Shaping a minibinder against an HTH cro/C1-type domain

A tryptophan flanked by two phenylalanines marks one end of the site on this target, an HTH cro/C1-type domain-containing protein, of which the sequence here may be a single domain. The aromatic trio lies on a strand, and next to it a helix presents a leucine, a methionine and an arginine. The binder is a helical miniprotein of 94 residues. Every structure and outcome described here comes from computation, and no affinity has been measured.

Target sequence: MALKTRMKEYRARYQMSQEDLAGLVGVRRETIGNLEKGRYNPSLKLAMDIARVFETTVEELFWFTEE

Starting binder: MKLSEAEIARKLYEIVKKAAEAAEGASSSELRVIWAEAKEKIKEVVEENGGEEFGLEAIEYFEEAAKMKDKEKSIEIPENLLSFFKLLLEALSS

A model of the two together, with the target as the first chain:
């Protein structure tokens, strides 16, 4: 299974760079970049913080695909 | 005997799910009881089985929800926790 995200779409809506989002949720820019590529599963805190920044839910931001 | 990460995650998921279901139509005073009960059930899972990383964070979120005066915002916290645990269970099932 591969992790998929809608983070790039939400960042574009808010006109945020990866650095901007990373600063808001207290992580390195590389952490955001790797998450957007689906390279790891987010922690509970990170997922909740990103959802709060974008005023949406974890399930709107992240899901798995079989392929 | 120690439960797997997946088994612990499922137990936490069920606690959060039942709390979110109980919150439907609940008054503010009923919500405080519901959140307190969910917190205590999560403590039991952690004490018996481990899973401190997710369990202790979930407890903090229920404590945050219990402090909120806005009923709708109080309910959103456990609903988002439920969304995360659904994602976690999918990750652990593969």
């Amino acid at each position: 299974m591969a992790l998929k995200t809608r983070m790039k779409e939400y960042r574009a809506r808010y006109q945020m760079s990866q650095e901007d989002l990373a600063g808001l949720v207290g992580v390195r820019r590389e952490t955001i970049g790797n998450l957007e590529k689906g390279r790891y599963n987010p922690s509970l805190k990170l997922a909740m913080d990103i959802a709060r920044v974008f005023e949406t839910t974890v399930e709107e931001l992240f899901w798995f695909t079989e392929e | 005997m120690k439960l797997s990460e997946a088994e612990i995650a499922r137990k936490l998921y069920e606690i959060v799910k039942k709390a979110a279901e109980a919150a439907e139509g609940a008054s503010s005073s009923e919500l405080r009881v519901i959140w307190a009960e969910a917190k205590e059930k999560i403590k039991e899972v952690v004490e018996e089985n481990g899973g401190e990383e997710f369990g202790l964070e979930a407890i903090e979120y229920f404590e945050e929800a219990a402090k909120m005066k806005d009923k709708e915002k109080s309910i959103e916290i456990p609903e988002n926790l439920l969304s995360f645990f659904k994602l976690l269970l999918e990750a652990l099932s593969s």

The starting binder meets the site with two helices. From helix 3, F54, E57 and Y61 gather around target L44, Y61 also reaches target M48, and E64 forms a salt bridge with target R52. From helix 4, N80 hydrogen bonds to the backbone of target V58, L81 lies against target L44 and M48, S83 meets target E59, and F84 covers target S43, L44 and A47. Further along, binder L87 rests on the aromatic trio, F62, W63 and F64, while binder E90 and A91 flank F64. All changes are made in the binder, and each design is compared with the baseline, meaning the best design up to that point.

The first design carries E64M/N80L, and predicted affinity falls sharply. The complex cannot be modelled with confidence, so only the old contacts offer clues. Methionine has no charge to pair with target R52, and leucine has no side-chain amide to offer the backbone of target V58. Either loss could be responsible, and the starting binder remains the baseline.

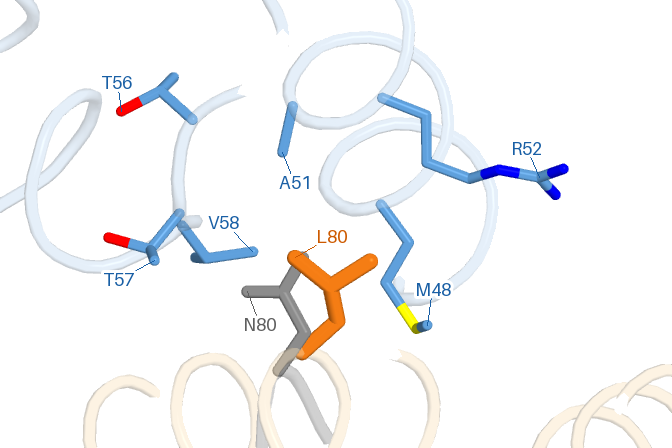
N80L is shown with target M48, R52, T57 and V58, the old side chain in gray, the new one in orange and the target's residues in blue. Only one of the repeated predictions is pictured each time, with dashes for its possible hydrogen bonds; the text counts only contacts that most of the models share.

With Y61L, the modelled interaction gets much weaker, and again no reliable binding geometry emerges. The tyrosine on helix 3 spans target L44 and M48. Leucine is hydrophobic enough for such neighbors, but it is shorter and lacks a flat face, so it probably cannot cover the same surface. The change is dropped.

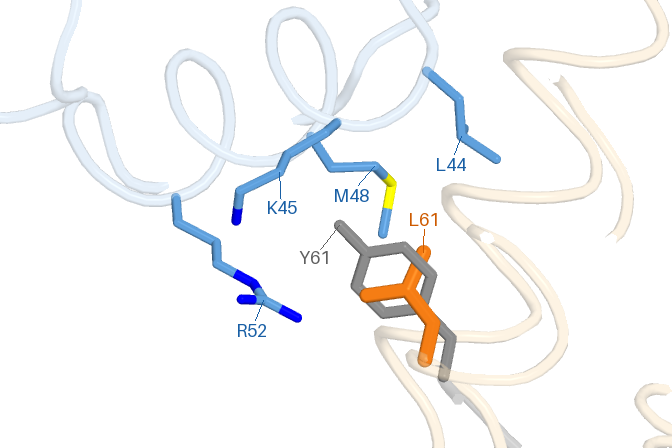
Y61L is shown beside target L44, K45, M48 and R52.

F84W is predicted to be beneficial. The phenylalanine on helix 4 lies against target S43, L44 and A47. Tryptophan keeps S43 and L44, gives up A47, and adds hydrogen bonding to the backbone of target P42 and S43. An indole plausibly suits this spot, where a loop runs into a helix, because it brings both a broad nonpolar face and an NH that can reach exposed carbonyls. Elsewhere, binder N80 settles against target V58 and binder A91 eases away from target F64. W84 joins the baseline.

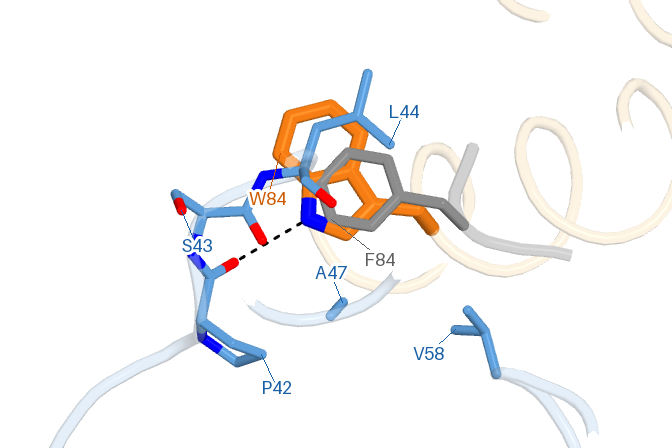
F84W is shown with target P42, S43, L44 and A47.

Computed binding goes down steeply with E64M/E90D, and the model no longer places the binder reliably. The baseline's E64 pairs with target R52, and its E90 lies along target M1 and F64. Aspartate keeps the charge at position 90 but has less reach. This is the second large loss involving E64M, which casts suspicion on the missing salt bridge, although both designs carry another change. Neither change is kept.

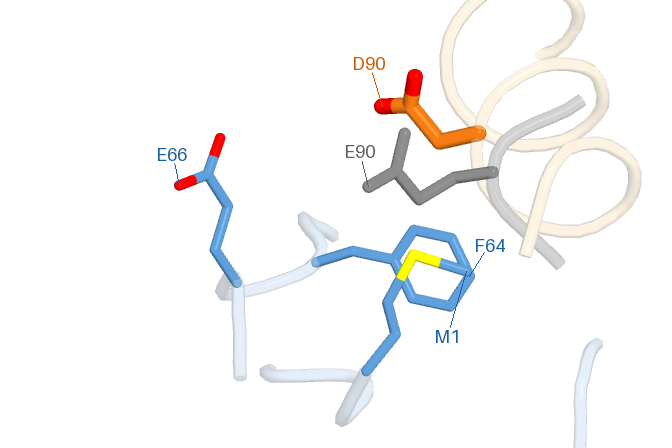
E90D is shown near target M1, F64 and E66.

The pair E64D/N80I is predicted to be strongly deleterious, with no trustworthy complex to inspect. Aspartate preserves the negative charge, but it may be too short to meet target R52. Isoleucine puts a branched hydrocarbon where the asparagine sits among target M48, T57 and V58 and bonds to the V58 backbone. The two effects cannot be separated, and the baseline stands.

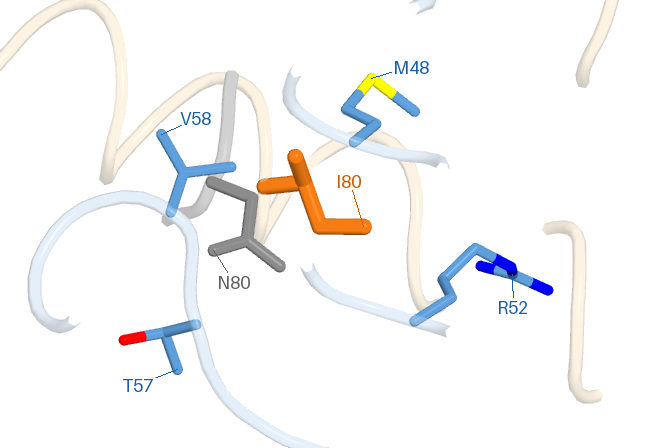
N80I is shown among target M48, R52, T57 and V58.

When W84F/E90A is applied, predicted affinity falls. Restoring phenylalanine brings back the original arrangement: contact with target A47 returns, the hydrogen bonds to the target backbone disappear, binder A91 moves back onto target F64, and binder N80 loosens against target V58. Alanine at 90 meanwhile loses target M1 and only grazes F64. The result agrees with the earlier gain from tryptophan, though the shortened side chain at 90 may share the cost. W84 and E90 stay.

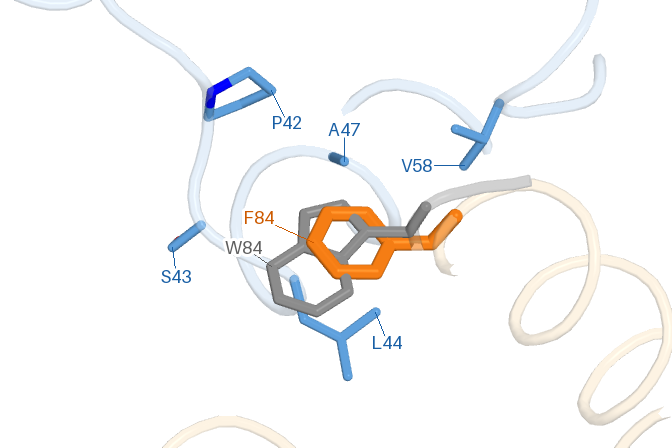
W84F is shown with target P42, S43, L44 and A47.

A91M on its own makes the modelled interaction much weaker. The alanine on helix 4 only brushes target N41 and F64, whereas methionine makes full contact with both, so the contacts alone do not explain the loss. One possibility is that a long nonpolar side chain crowds a narrow space beside the polar N41. More contact need not mean a better fit, and the change is discarded.

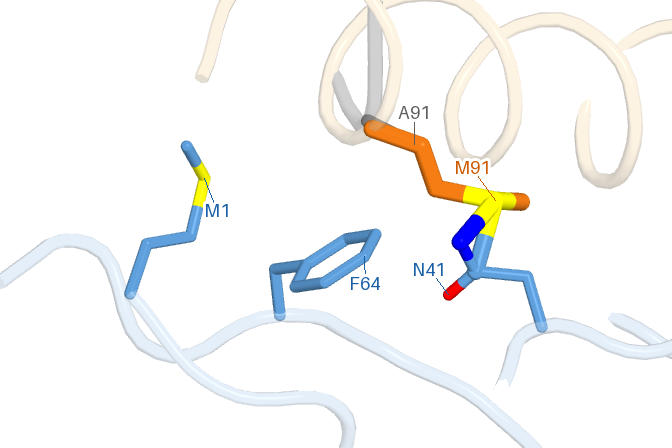
A91M is shown near target M1, N41 and F64.

With Y61F/A91V, computed binding goes down. Phenylalanine at 61 keeps target L44 and M48 and adds K45, while valine at 91 presses against target N41 and F64. Nothing is visibly lost at either position. Given the methionine result, extra hydrophobic bulk at 91 is the likelier culprit, and valine is also a poorer helix former than alanine, but this pair cannot settle the matter. The baseline is unchanged.

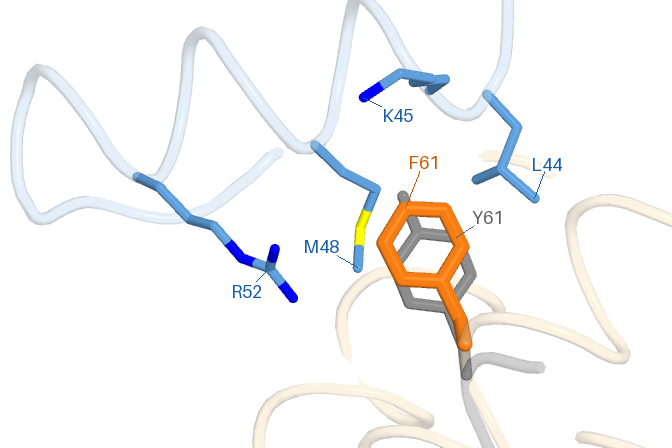
Y61F is shown beside target L44, K45, M48 and R52.

Predicted affinity falls a long way with N80E, and the binder has no dependable position on the target. This design tests position 80 alone. The asparagine is tucked against target M48, T57 and V58, where its amide can donate a hydrogen bond to the backbone. Glutamate is longer, is charged and cannot act as a donor, which probably makes it a poor occupant of a partly enclosed site. N80 is retained.

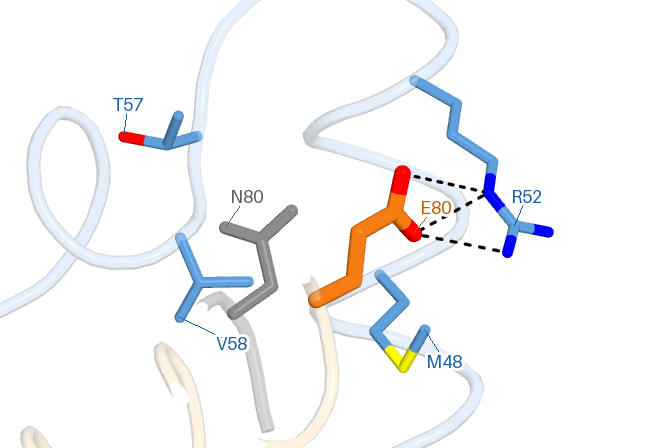
N80E is shown among target M48, R52, T57 and V58.

For E64R/L87V, the modelled interaction gets far weaker, and the docking is too uncertain to read. Arginine at 64 would face target R52 with a like charge in place of a salt bridge. Valine at 87 would have less reach than the leucine that spans target F62, W63 and F64. Both are reasonable explanations, and neither change is carried forward.

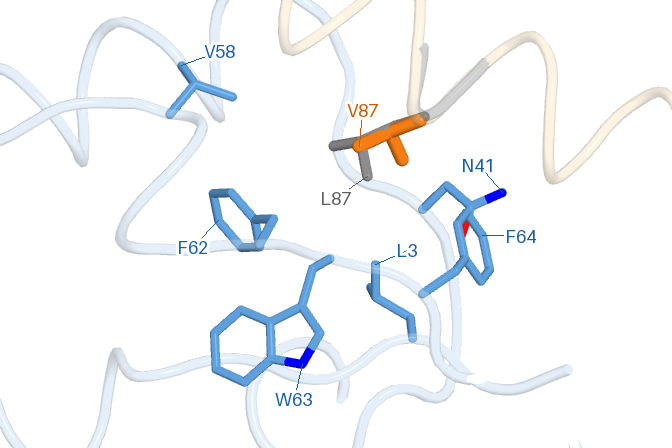
L87V, laid onto the earlier design's pose, is shown with target V58, F62, W63 and F64.

I77L is predicted to be highly deleterious. The isoleucine on helix 4 has no consistent contact with the target, and the leucine only skims target M48 and R52. Such faint contacts do not account for so large an effect. The different branching might disturb the binder's own packing or the neighborhood of the salt bridge, but that is conjecture. I77 stays.

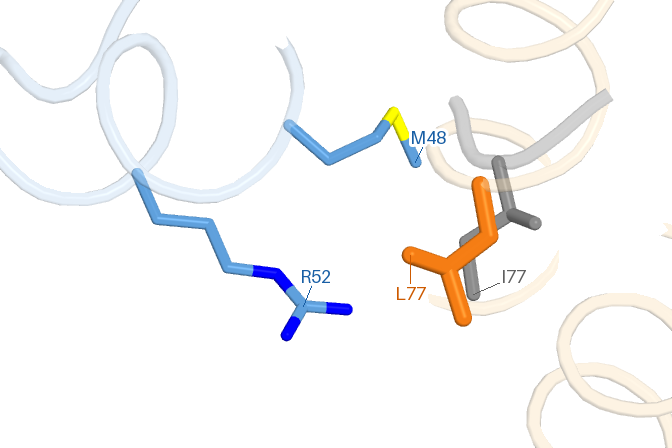
I77L is shown near target M48 and R52.

Computed binding goes down heavily with N80Y/E90Q, which yields no convincing complex. Tyrosine is much larger than the asparagine fitted against target M48, T57 and V58, and is unlikely to reproduce its backbone hydrogen bond. Glutamine at 90 keeps roughly the shape that lies along target M1 and F64 but removes the charge. Position 80 is the stronger suspect in light of N80E, without being isolated here. Both changes are set aside.

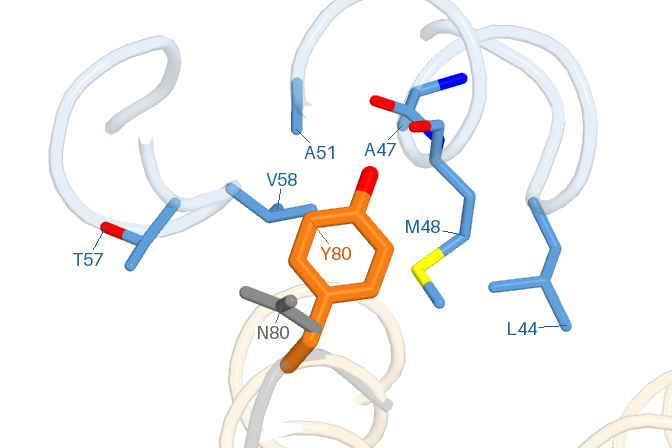
N80Y, laid onto the earlier design's pose, is shown with target A47, M48, T57 and V58.

With Y61F/S94Q, predicted affinity rises. The ring at 61, previously against target L44 and M48, now also meets K45 and R52. At the binder's C-terminus, glutamine lies against target M1, which serine hardly reaches. Binder E57 also gains contact with target K45 and a hydrogen bond to its backbone, and binder L81 engages target M48. Removing the hydroxyl may let helix 3 seat more closely, but Y61F has appeared in both a loss and a gain, so it cannot take the credit alone. The two changes enter the baseline together.

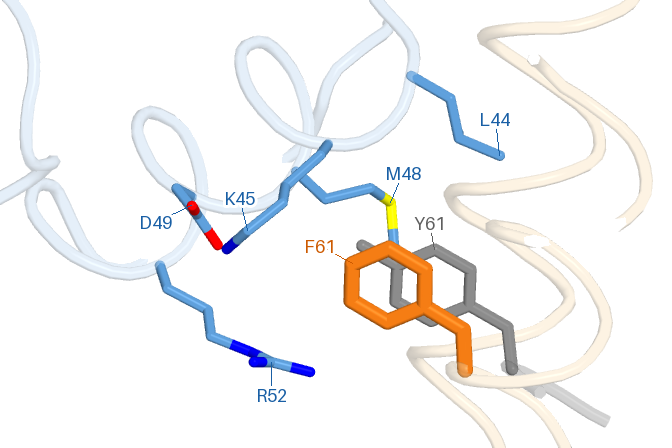
Y61F is shown with target L44, K45, M48, D49 and R52.

The modelled interaction gets stronger with L81I/A91S. Isoleucine at 81 holds on to target L44 but loses the leucine's contact with M48. Serine at 91 stays against target F64, as alanine does, and adds a hydrogen bond to target N41. A small polar group looks better matched to that asparagine than the methionine or valine tried earlier. This is an attractive explanation, although the two changes are not tested apart. Both are carried forward.

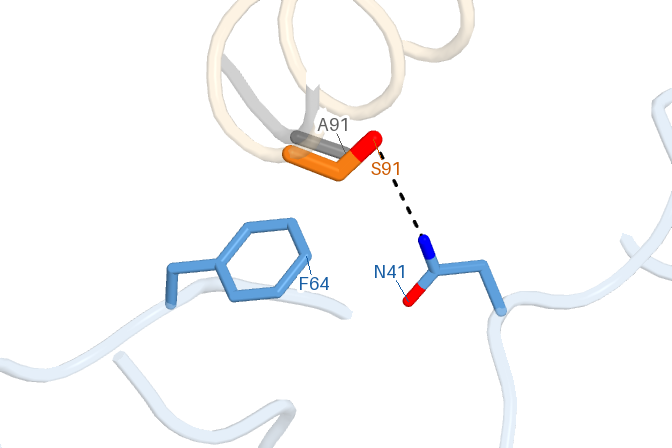
A91S is shown with target N41 and F64.

E57A/I59M sends computed binding down by a wide margin, and the binder's placement becomes unreliable. In the baseline, E57 lies against target L44 and K45 and hydrogen bonds to their backbone. A carboxylate is well suited to the free NH groups at the start of a helix, and alanine cannot replace it there. Binder I59 has no persistent target contact, so any effect of methionine is probably indirect. Losing E57 is the simpler explanation, though unproven, and the baseline is kept.

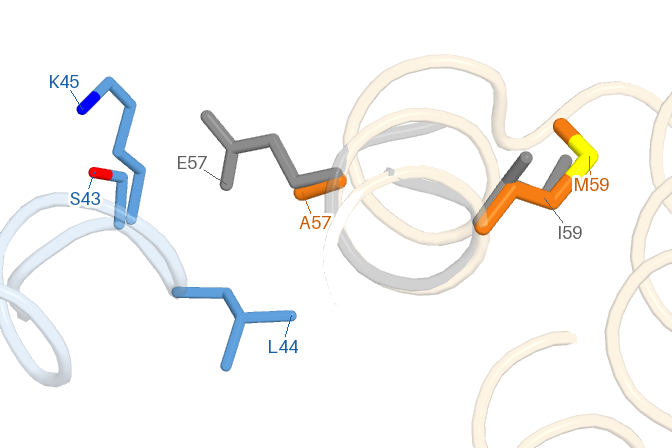
E57A/I59M, laid onto the earlier design's pose, is shown with target S43, L44 and K45.

M1H, at the binder's own N-terminus, is predicted to be neutral. Neither methionine nor histidine makes lasting contact with the target, which fits the lack of effect. Binder I81 slips away from target L44 in this model, with no evident cost. The change is not adopted.

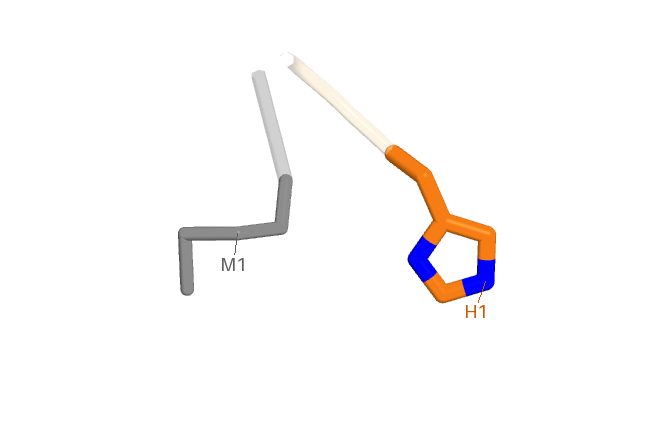
M1H is shown in the binder, with no target residue close enough to be drawn.

N80V lowers predicted affinity drastically and leaves no credible bound model. Valine is near asparagine in size and might seem at home beside target M48 and V58, but its side chain cannot hydrogen bond to the V58 backbone. Together with N80E, this suggests that the site needs a compact, neutral hydrogen-bonding group. The asparagine stays.

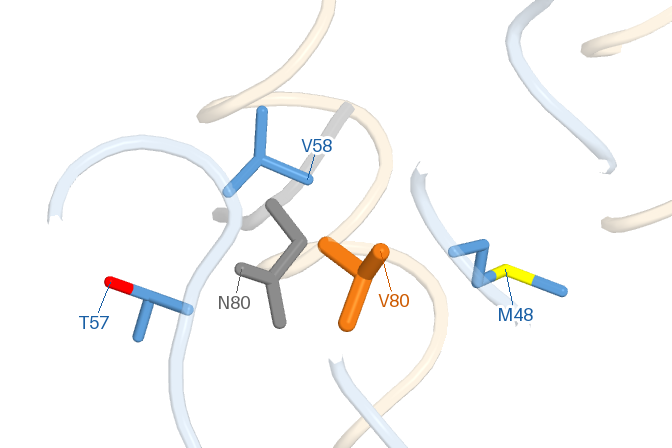
N80V is shown with target M48, T57 and V58.

The best design overall is the baseline carrying Y61F/L81I/F84W/A91S/S94Q. Its predicted binding is far stronger than that of the starting binder, and its interface is modelled with confidence.

Final binder: MKLSEAEIARKLYEIVKKAAEAAEGASSSELRVIWAEAKEKIKEVVEENGGEEFGLEAIEFFEEAAKMKDKEKSIEIPENILSWFKLLLESLSQ

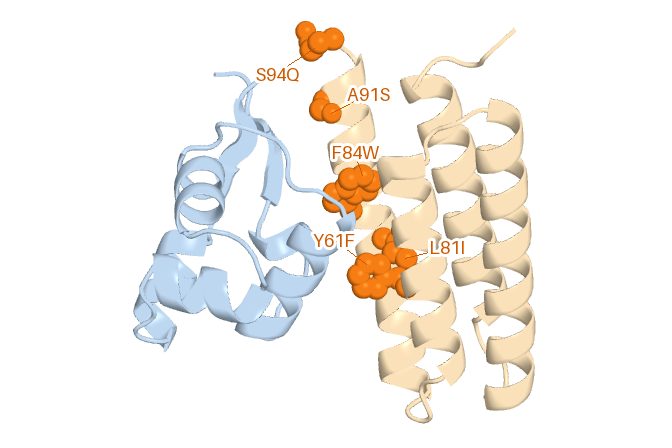
The final complex is shown with the target in pale blue, the binder in pale orange and the side chains that differ from the start as orange spheres.

For this target, the predictions favor hydrophobic coverage of L44, M48 and the aromatic strand, held in register by hydrogen bonds to exposed backbone. The clearest preferences, each tested by single changes, are asparagine at binder position 80 for the backbone of target V58, an aromatic ring at 61 over target L44 and M48, and tryptophan at 84, which covers L44 while bonding to the backbone of target P42. Paired changes also support keeping binder E57 against the backbone of target L44 and K45, E64 opposite target R52, and L87 on target F62, W63 and F64. Toward the binder's C-terminus, the favored design keeps E90 beside target F64, with a small polar serine at 91 for target N41 and a glutamine at 94 for target M1. The predictions argue against replacing N80, shrinking the ring at 61 to leucine, removing or reversing the charge at 64, adding hydrophobic bulk at 91, and assuming that a residue just outside the interface, such as I77, is free to change.